Client: A loop tryptophan stands out at this site on the bovine Mth938 domain-containing protein. The target sequence is: MSSPEIASLSWGQMKVQGSTKIYKDCKVWPGGSRDWDWRETGTEHSPGVQPADVEEVVEKGVQILVIGRGMSEALKVPPSTVEYLKKKGIDVRVLQTEQAVKEYNALATQGIRVGGVFHSTC

The starting minibinder is: SRAIEEMLRDPAVNPELMRAVAEMRRRGVLSPEGYSREGIERFFAAYPSPNAPLLRDVILEVLFQ

Structure prediction before any mutation:
């Protein structure tokens, strides 16, 4: 399965190729996407993205995982999450969400098995 | 969540919110290094748009609930 492209991004709204949903926060992997529901893991802007938030995408089998940390970069990505991904052999890219979407789409277009978690508000 | 609902009803507000966020980032009002309710309130108090109260409330709700 190929990585779906992110079809649009605006503040608080994302659309992903192959999905009829409009996401605020989303997880994306080769062949799929779904809501990224912070209530499932107890995630908050600080201390930020937890290994549990990216585990599902990791389990789908990705070479690169892109983290969109918000339009204003208010969402932190602690070192423990980066180290979790490194230990799985995954190249992690942590970026402001507009930049993260551009990076993700470039990789997806190249046929790379790229996944991501994206926060589209602050 | 009245502010977010009001914002969603007017598609012209979304691009303005993105521009305001970009300006707050440039000034260090809202950044990875930190942010505060008071700093955000001061920014929007000086923001020259009739939408300033709406944009302020959306940002504060998202960050502080």
């Amino acid at each position: 399965m190929s990585s779906p492209e992110i079809a649009s991004l605006s503040w608080g709204q994302m659309k992903v190729q192959g999905s009829t949903k409009i996401y605020k926060d989303c997880k994306v992997w080769p062949g799929g996407s779904r809501d990224w529901d912070w209530r499932e893991t107890g995630t908050e802007h600080s201390p930020g993205v937890q290994p549990a938030d990216v585990e599902e995408v990791v389990e789908k089998g990705v070479q690169i995982l892109v983290i969109g940390r918000g339009m204003s970069e208010a969402l932190k990505v602690p070192p423990s999450t980066v180290e979790y991904l490194k230990k799985k052999g995954i190249d992690v890219r942590v970026l402001q969400t507009e930049q993260a979407v551009k990076e993700y789409n470039a990789l997806a277009t190249q046929g790379i098995r790229v996944g991501g978690v994206f926060h589209s508000t602050c | 969540s009245r502010a977010i609902e009001e914002m969603l009803r007017d598609p012209a507000v979304n691009p303005e919110l993105m521009r305001a966020v970009a300006e707050m980032r440039r000034r260090g009002v809202l950044s990875p290094e930190g942010y505060s309710r008071e700093g955000i309130e001061r920014f929007f108090a000086a923001y020259p748009s009739p939408n300033a109260p709406l944009l302020r409330d959306v940002i504060l709700e998202v960050l502080f609930q």

How are its variants judged?

Consultant: Every structure and outcome comes from a computational prediction of the interface, with nothing measured in a lab. Each variant is compared with the parent sequence, meaning the best design up to that point.

Client: Does the R25→Y variant bind the target less or more avidly than the start?

Consultant: Less avidly, by prediction. Position 25 is in the binder's second helix, but neither design has a reliable placement on the target, so contacts cannot explain the drop. The start remains the parent sequence.

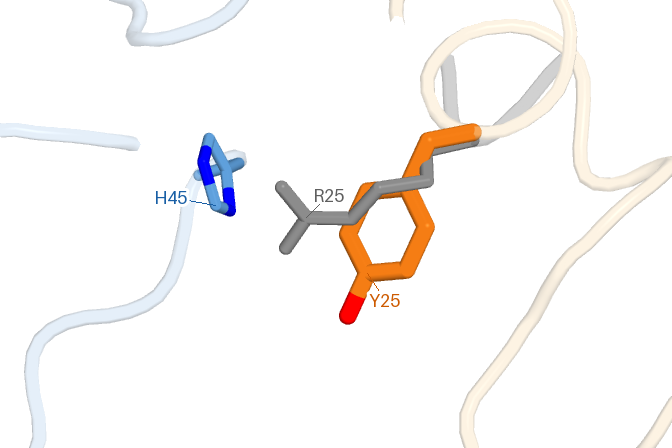
R25→Y with target H45, the old binder overlaid on the new pose; close-ups show the old side chain gray, the new one orange and target residues blue. Dashes in these pictures mark polar contacts in a single prediction; the discussion ignores those that don't recur across predictions.

Client: Is this binder improved by V62→D, in the fourth helix?

Consultant: It appears so, with a large predicted gain. The binder now takes a definite position, with D62 lying against target W11 and hydrogen bonding to target T121 and the backbone of C122. Valine's side chain cannot make such bonds, which may be part of the reason. D62 is carried forward.

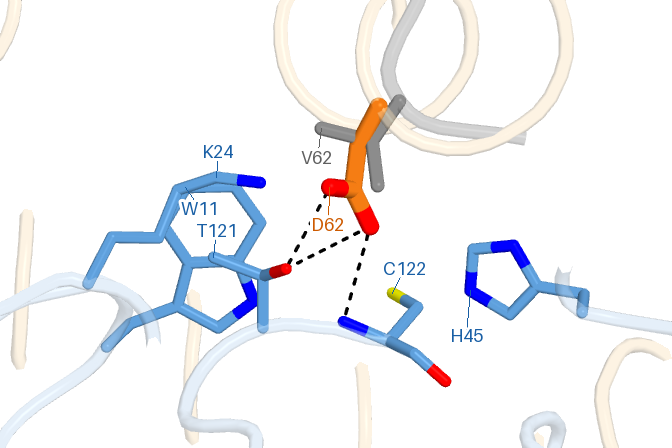
V62→D with target W11, K24, H45, T121 and C122.

Client: How does L17→M, in the second helix, affect the favourability of binding?

Consultant: It is predicted to go up. Both side chains rest on target W11, so the partner is unchanged. Flexible, unbranched methionine may simply fit the indole ring better than leucine does. M17 joins the parent sequence.

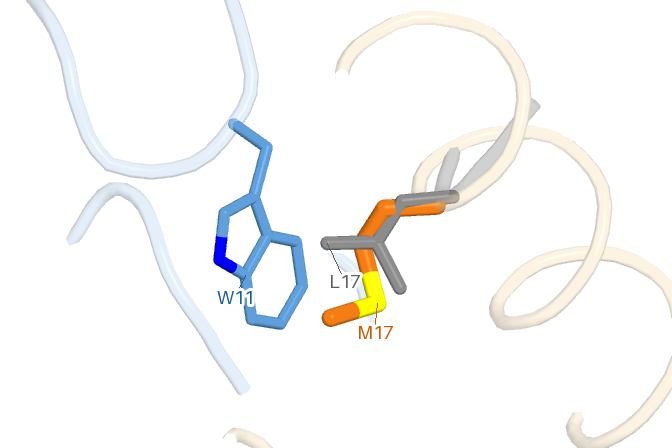
L17→M with target W11.

Client: Is the S31→T variant worse at binding than the parent sequence?

Consultant: No, it is modelled as equivalent. Either residue in this binder loop only grazes target S72, so the added methyl seems to have little to do. Binder V21 loses contact with target M71 at no evident cost. S31 stays.

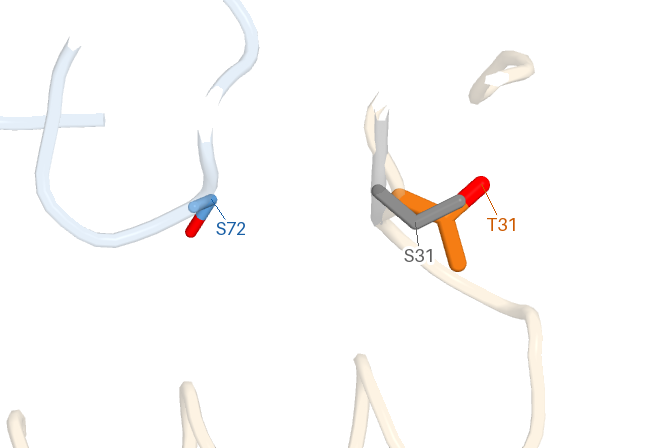
S31→T with target S72.

Client: Verdict on D62→T?

Consultant: Neutral, in the prediction. Aspartate's hydrogen bonds to target T121 and the C122 backbone give way to threonine nestling against C122. Those particular bonds therefore look replaceable, at least by the packing of another small polar residue. The parent sequence keeps D62.

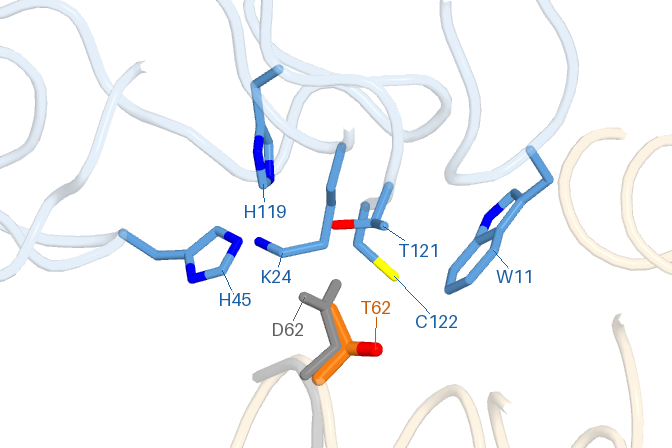
D62→T with target W11, K24, H45, H119, T121 and C122.

Client: Would M18→I, in the second helix, make binding less or more avid?

Consultant: Equally avid, as computed. Methionine reaches target W11, M71 and E98, while the shorter isoleucine just brushes W11, and binder V21 also leaves M71. However, binder I4 now meets target W11, and the backbone of binder D62 hydrogen bonds to target H45, which may compensate. M18 is retained.

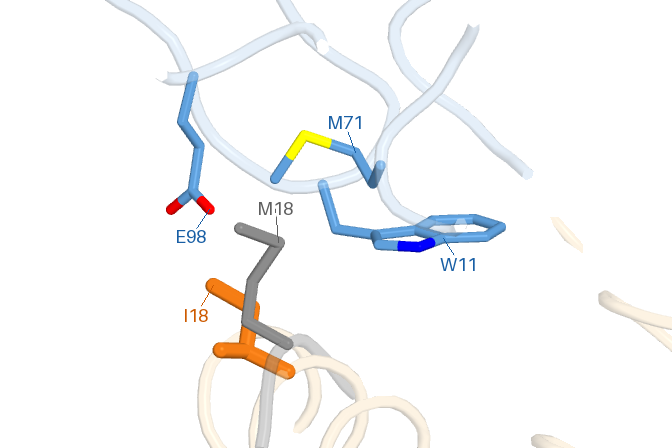
M18→I with target W11, M71 and E98.

Client: Does R9→N, in the first helix, improve the binder?

Consultant: It appears not; predicted binding is about the same. Neither side chain holds a lasting contact with the target. The neighbouring binder L8 gains packing against target W11 and G12 and a backbone hydrogen bond to Q13, without a net benefit. R9 stays.

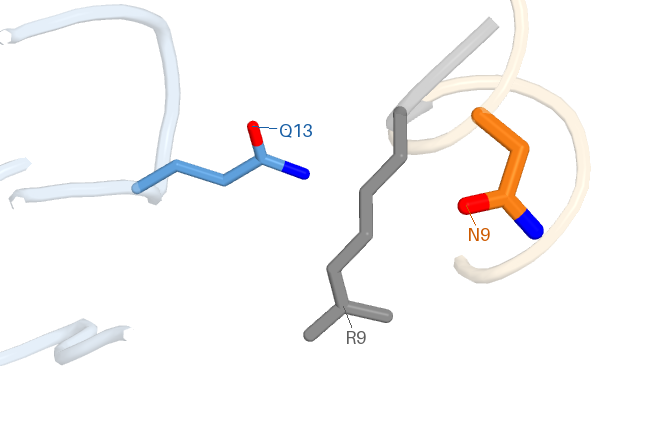
R9→N with target Q13.

Client: What does N14→W, in the second helix, do to the favourability of binding?

Consultant: It falls steeply in the prediction. Binder N14 both lies against target W11 and hydrogen bonds to its backbone. With tryptophan there, no dependable binding arrangement emerges. A small amide probably suits this close approach to the target loop, where a bulky ring would crowd it. N14 is kept.

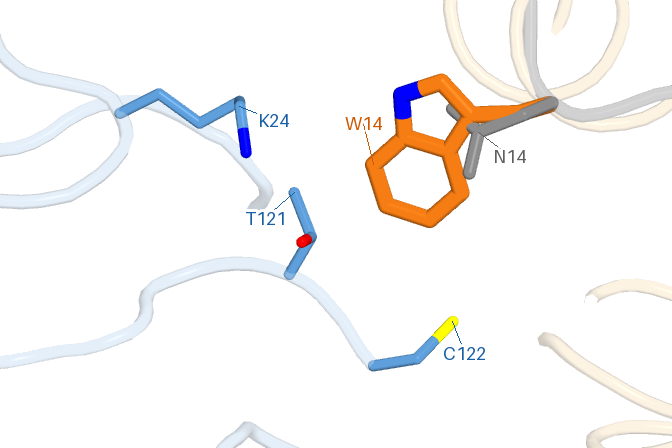
N14→W with target K24, T121 and C122, the old binder overlaid on the new pose.

Client: Is Y35→I, in a binder loop, worse than the parent sequence?

Consultant: Yes, it is predicted to be far worse. Both residues touch target A74, but binder L63 loses target H45, while binder N14 gains target S10 and binder R25 gains target S72 and Q96. These shifts do not clearly explain so large a drop; perhaps the aromatic ring supports the loop's shape. Y35 remains.

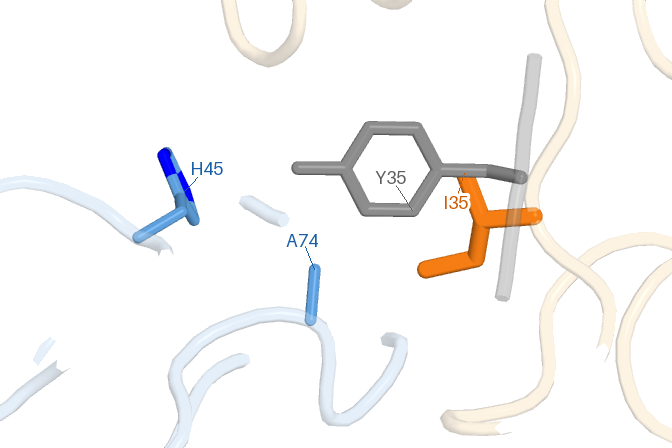
Y35→I with target H45 and A74.

Client: Your verdict on N14→Y?

Consultant: Strongly detrimental, as modelled. In place of asparagine's hold on target W11 and its backbone, the whole binder's position becomes uncertain. As with tryptophan, the likely trouble is a large ring where a compact hydrogen bonding group fits. The substitution is dropped.

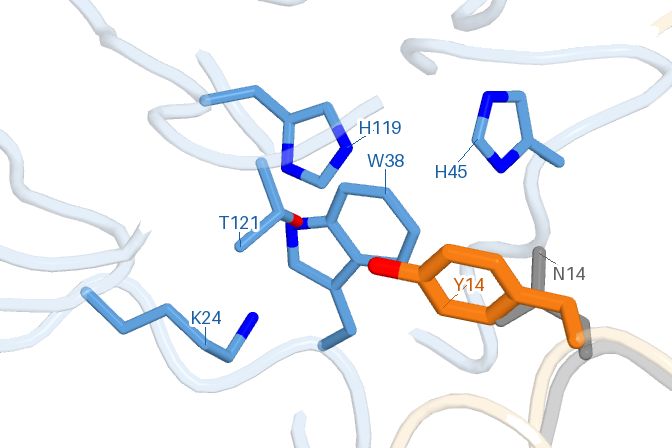
N14→Y with target K24, W38, H45, H119 and T121, the old binder overlaid on the new pose.

Client: Does the D62→Y variant bind less or more avidly than the parent sequence?

Consultant: Much less avidly, according to the prediction. Aspartate bonds to target T121 and the C122 backbone, whereas tyrosine leaves the binder without a trustworthy placement. Since threonine is tolerated and valine fares poorly, this position seems to need both small size and polarity. D62 stays.

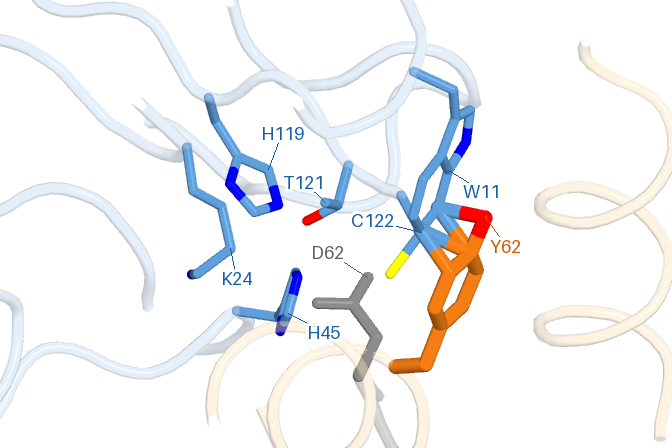
D62→Y with target W11, K24, H45, H119, T121 and C122.

Client: Is the binder improved by the loop substitution L30→E?

Consultant: It appears not; predicted binding worsens slightly. Leucine sits against target S72, while glutamate only skims S72, E73 and A74, and binder P32 comes away from E73. A negative charge near target E73 may be unwelcome. Binder R25 gains contact with target S72 and Q96, and binder Y35 hydrogen bonds to the S72 backbone, perhaps softening the loss. L30 is kept.

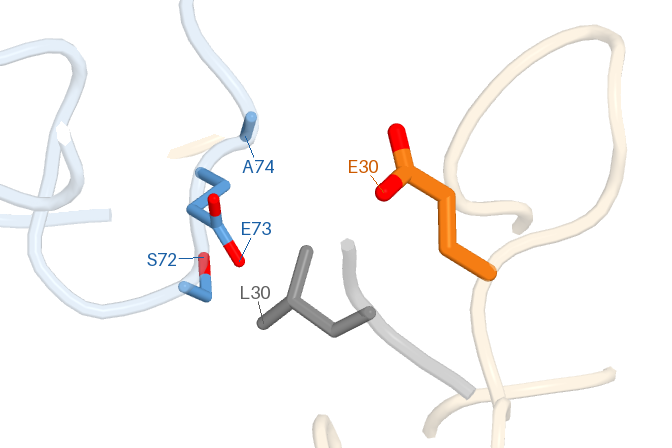
L30→E with target S72, E73 and A74, the old binder overlaid on the new pose.

Client: How is the favourability of binding affected by S31→R?

Consultant: It is computed to go down. Arginine, like serine, makes only glancing contact with target S72, while binder L8 picks up target W11 and binder R25 picks up S72. The contacts do not account for the decline. S31 remains.

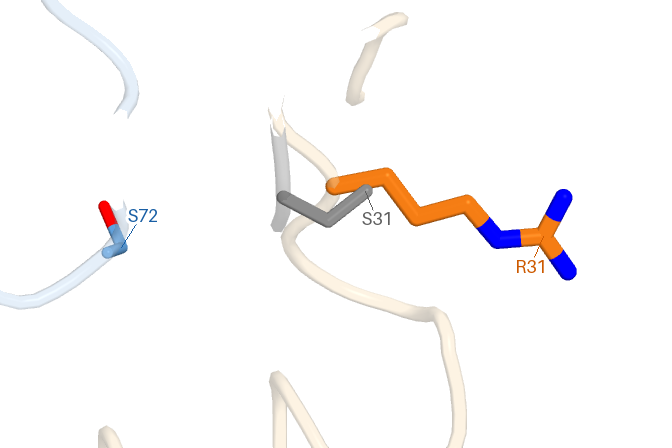
S31→R with target S72.

Client: Is the N14→P variant a worse binder than the parent sequence?

Consultant: Yes, it is expected to be worse. Proline only brushes target S10, W11 and Q13, and the hydrogen bond to the W11 backbone is gone, though binder R25 gains target S72. The penalty is milder than with the aromatics, suggesting that compactness helps but cannot replace the amide. Proline may also disturb the helix. N14 stays.

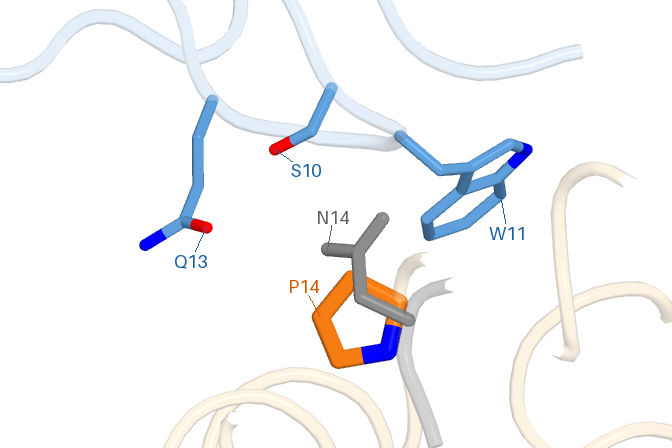
N14→P with target S10, W11 and Q13.

Client: And the verdict on M17→A?

Consultant: Detrimental, by prediction. Alanine still touches target W11, but along the same binder helix, N14, M18 and V21 lose their packing against target W11, E98 and M71, respectively. New contacts from binder L8 to target W11, G12 and Q13 do not make up for it. Methionine's length probably helps seat this helix, and M17 is retained.

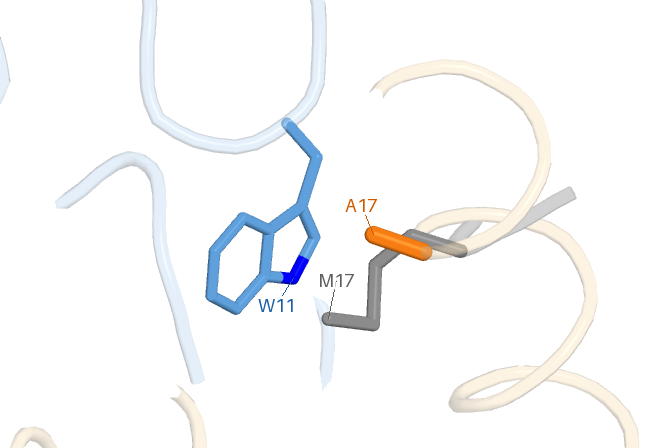
M17→A with target W11.

Client: With R9→S, is binding less or more avid?

Consultant: About equally avid, in the model. Unlike arginine, which has no consistent partner, serine hydrogen bonds to target Q13, and binder L8 also meets target W11. Such a bond may be worth little more than the bond to water it replaces. The parent sequence keeps R9.

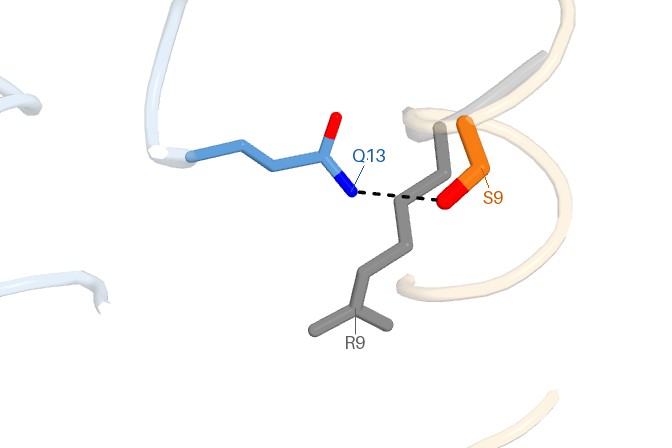
R9→S with target Q13.

Client: Is P32→Y an improvement?

Consultant: It appears not; the prediction hardly moves. Proline and tyrosine both lean on target E73 from the binder loop, and binder L8 gains target W11. There seems to be room for the ring but no reward for it. P32 stays.

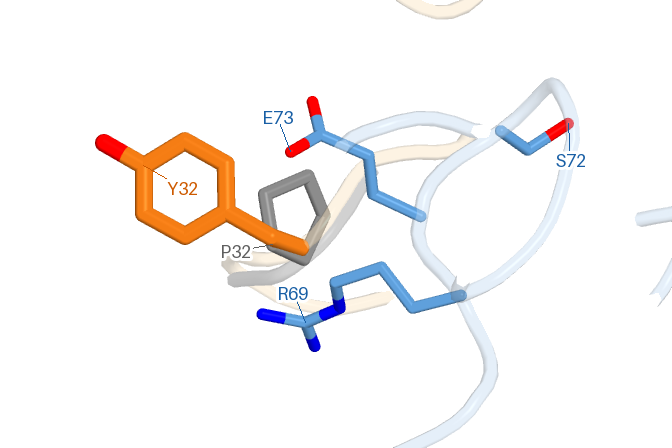
P32→Y with target R69, S72 and E73.

Client: What happens to the favourability of binding with I4→L, in the first helix?

Consultant: It is predicted to rise. Isoleucine has no persistent target contact, whereas leucine lies against target K24, and binder D62 adds packing against target C122. Moving the branch point outward may help the side chain reach lysine's hydrocarbon stem, and leucine generally suits helices better. L4 is carried forward.

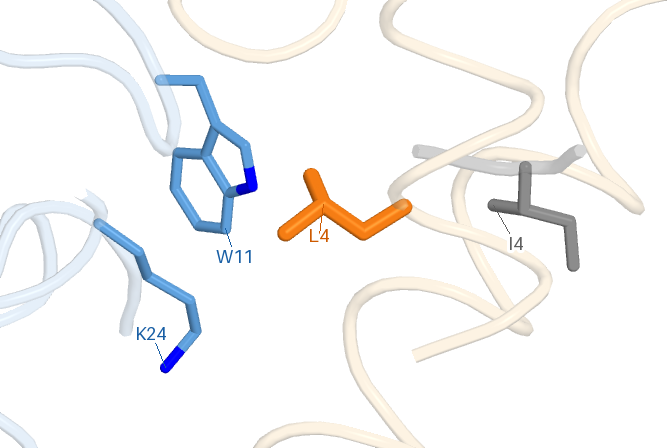
I4→L with target W11 and K24.

Client: Which design comes out best overall?

Consultant: The one combining V62→D, L17→M and I4→L. It is predicted to bind far better than the start, with a confidently modelled interface. Its sequence is: SRALEEMLRDPAVNPEMMRAVAEMRRRGVLSPEGYSREGIERFFAAYPSPNAPLLRDVILEDLFQ

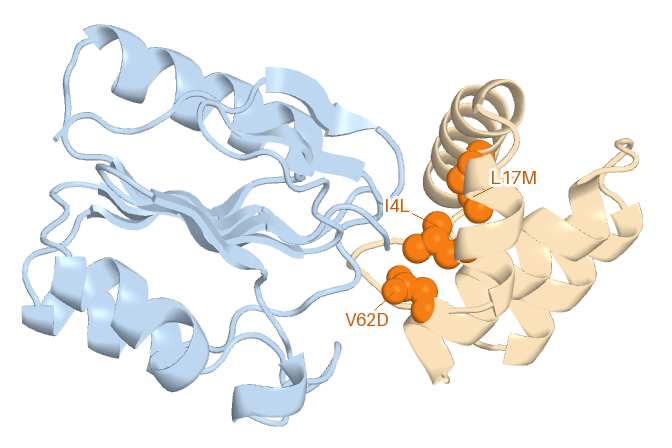
The whole final complex, with the target pale blue, the binder pale orange and the side chains that differ from the start as orange spheres.

Client: So what does this target want from a binder?

Consultant: The predictions favour a mostly hydrophobic cradle around target W11, formed by binder M7, N14, M17, M18, V21 and V58. Position 14 does best with asparagine, which bonds to the W11 backbone. Position 17 prefers methionine to leucine or alanine, while 18 also accepts isoleucine.

Near the target's C-terminus, they favour a small polar residue at binder position 62. Threonine serves about as well as aspartate, which in the final design bonds to target T121 and C122 and forms a salt bridge with K24. Around it, binder L4 covers target K24, binder I59 and L63 meet target C122, and L63 also reaches target H45.

Along target S72, E73 and A74, they favour keeping binder Y35 and, less strongly, L30, with binder R25 forming a salt bridge to E73. Binder positions 9 and 32 tolerate the substitutions tried. The predictions argue against aromatics at 14 or 62, proline at 14, valine at 62, isoleucine at 35, tyrosine at 25, arginine at 31 and, mildly, glutamate at 30.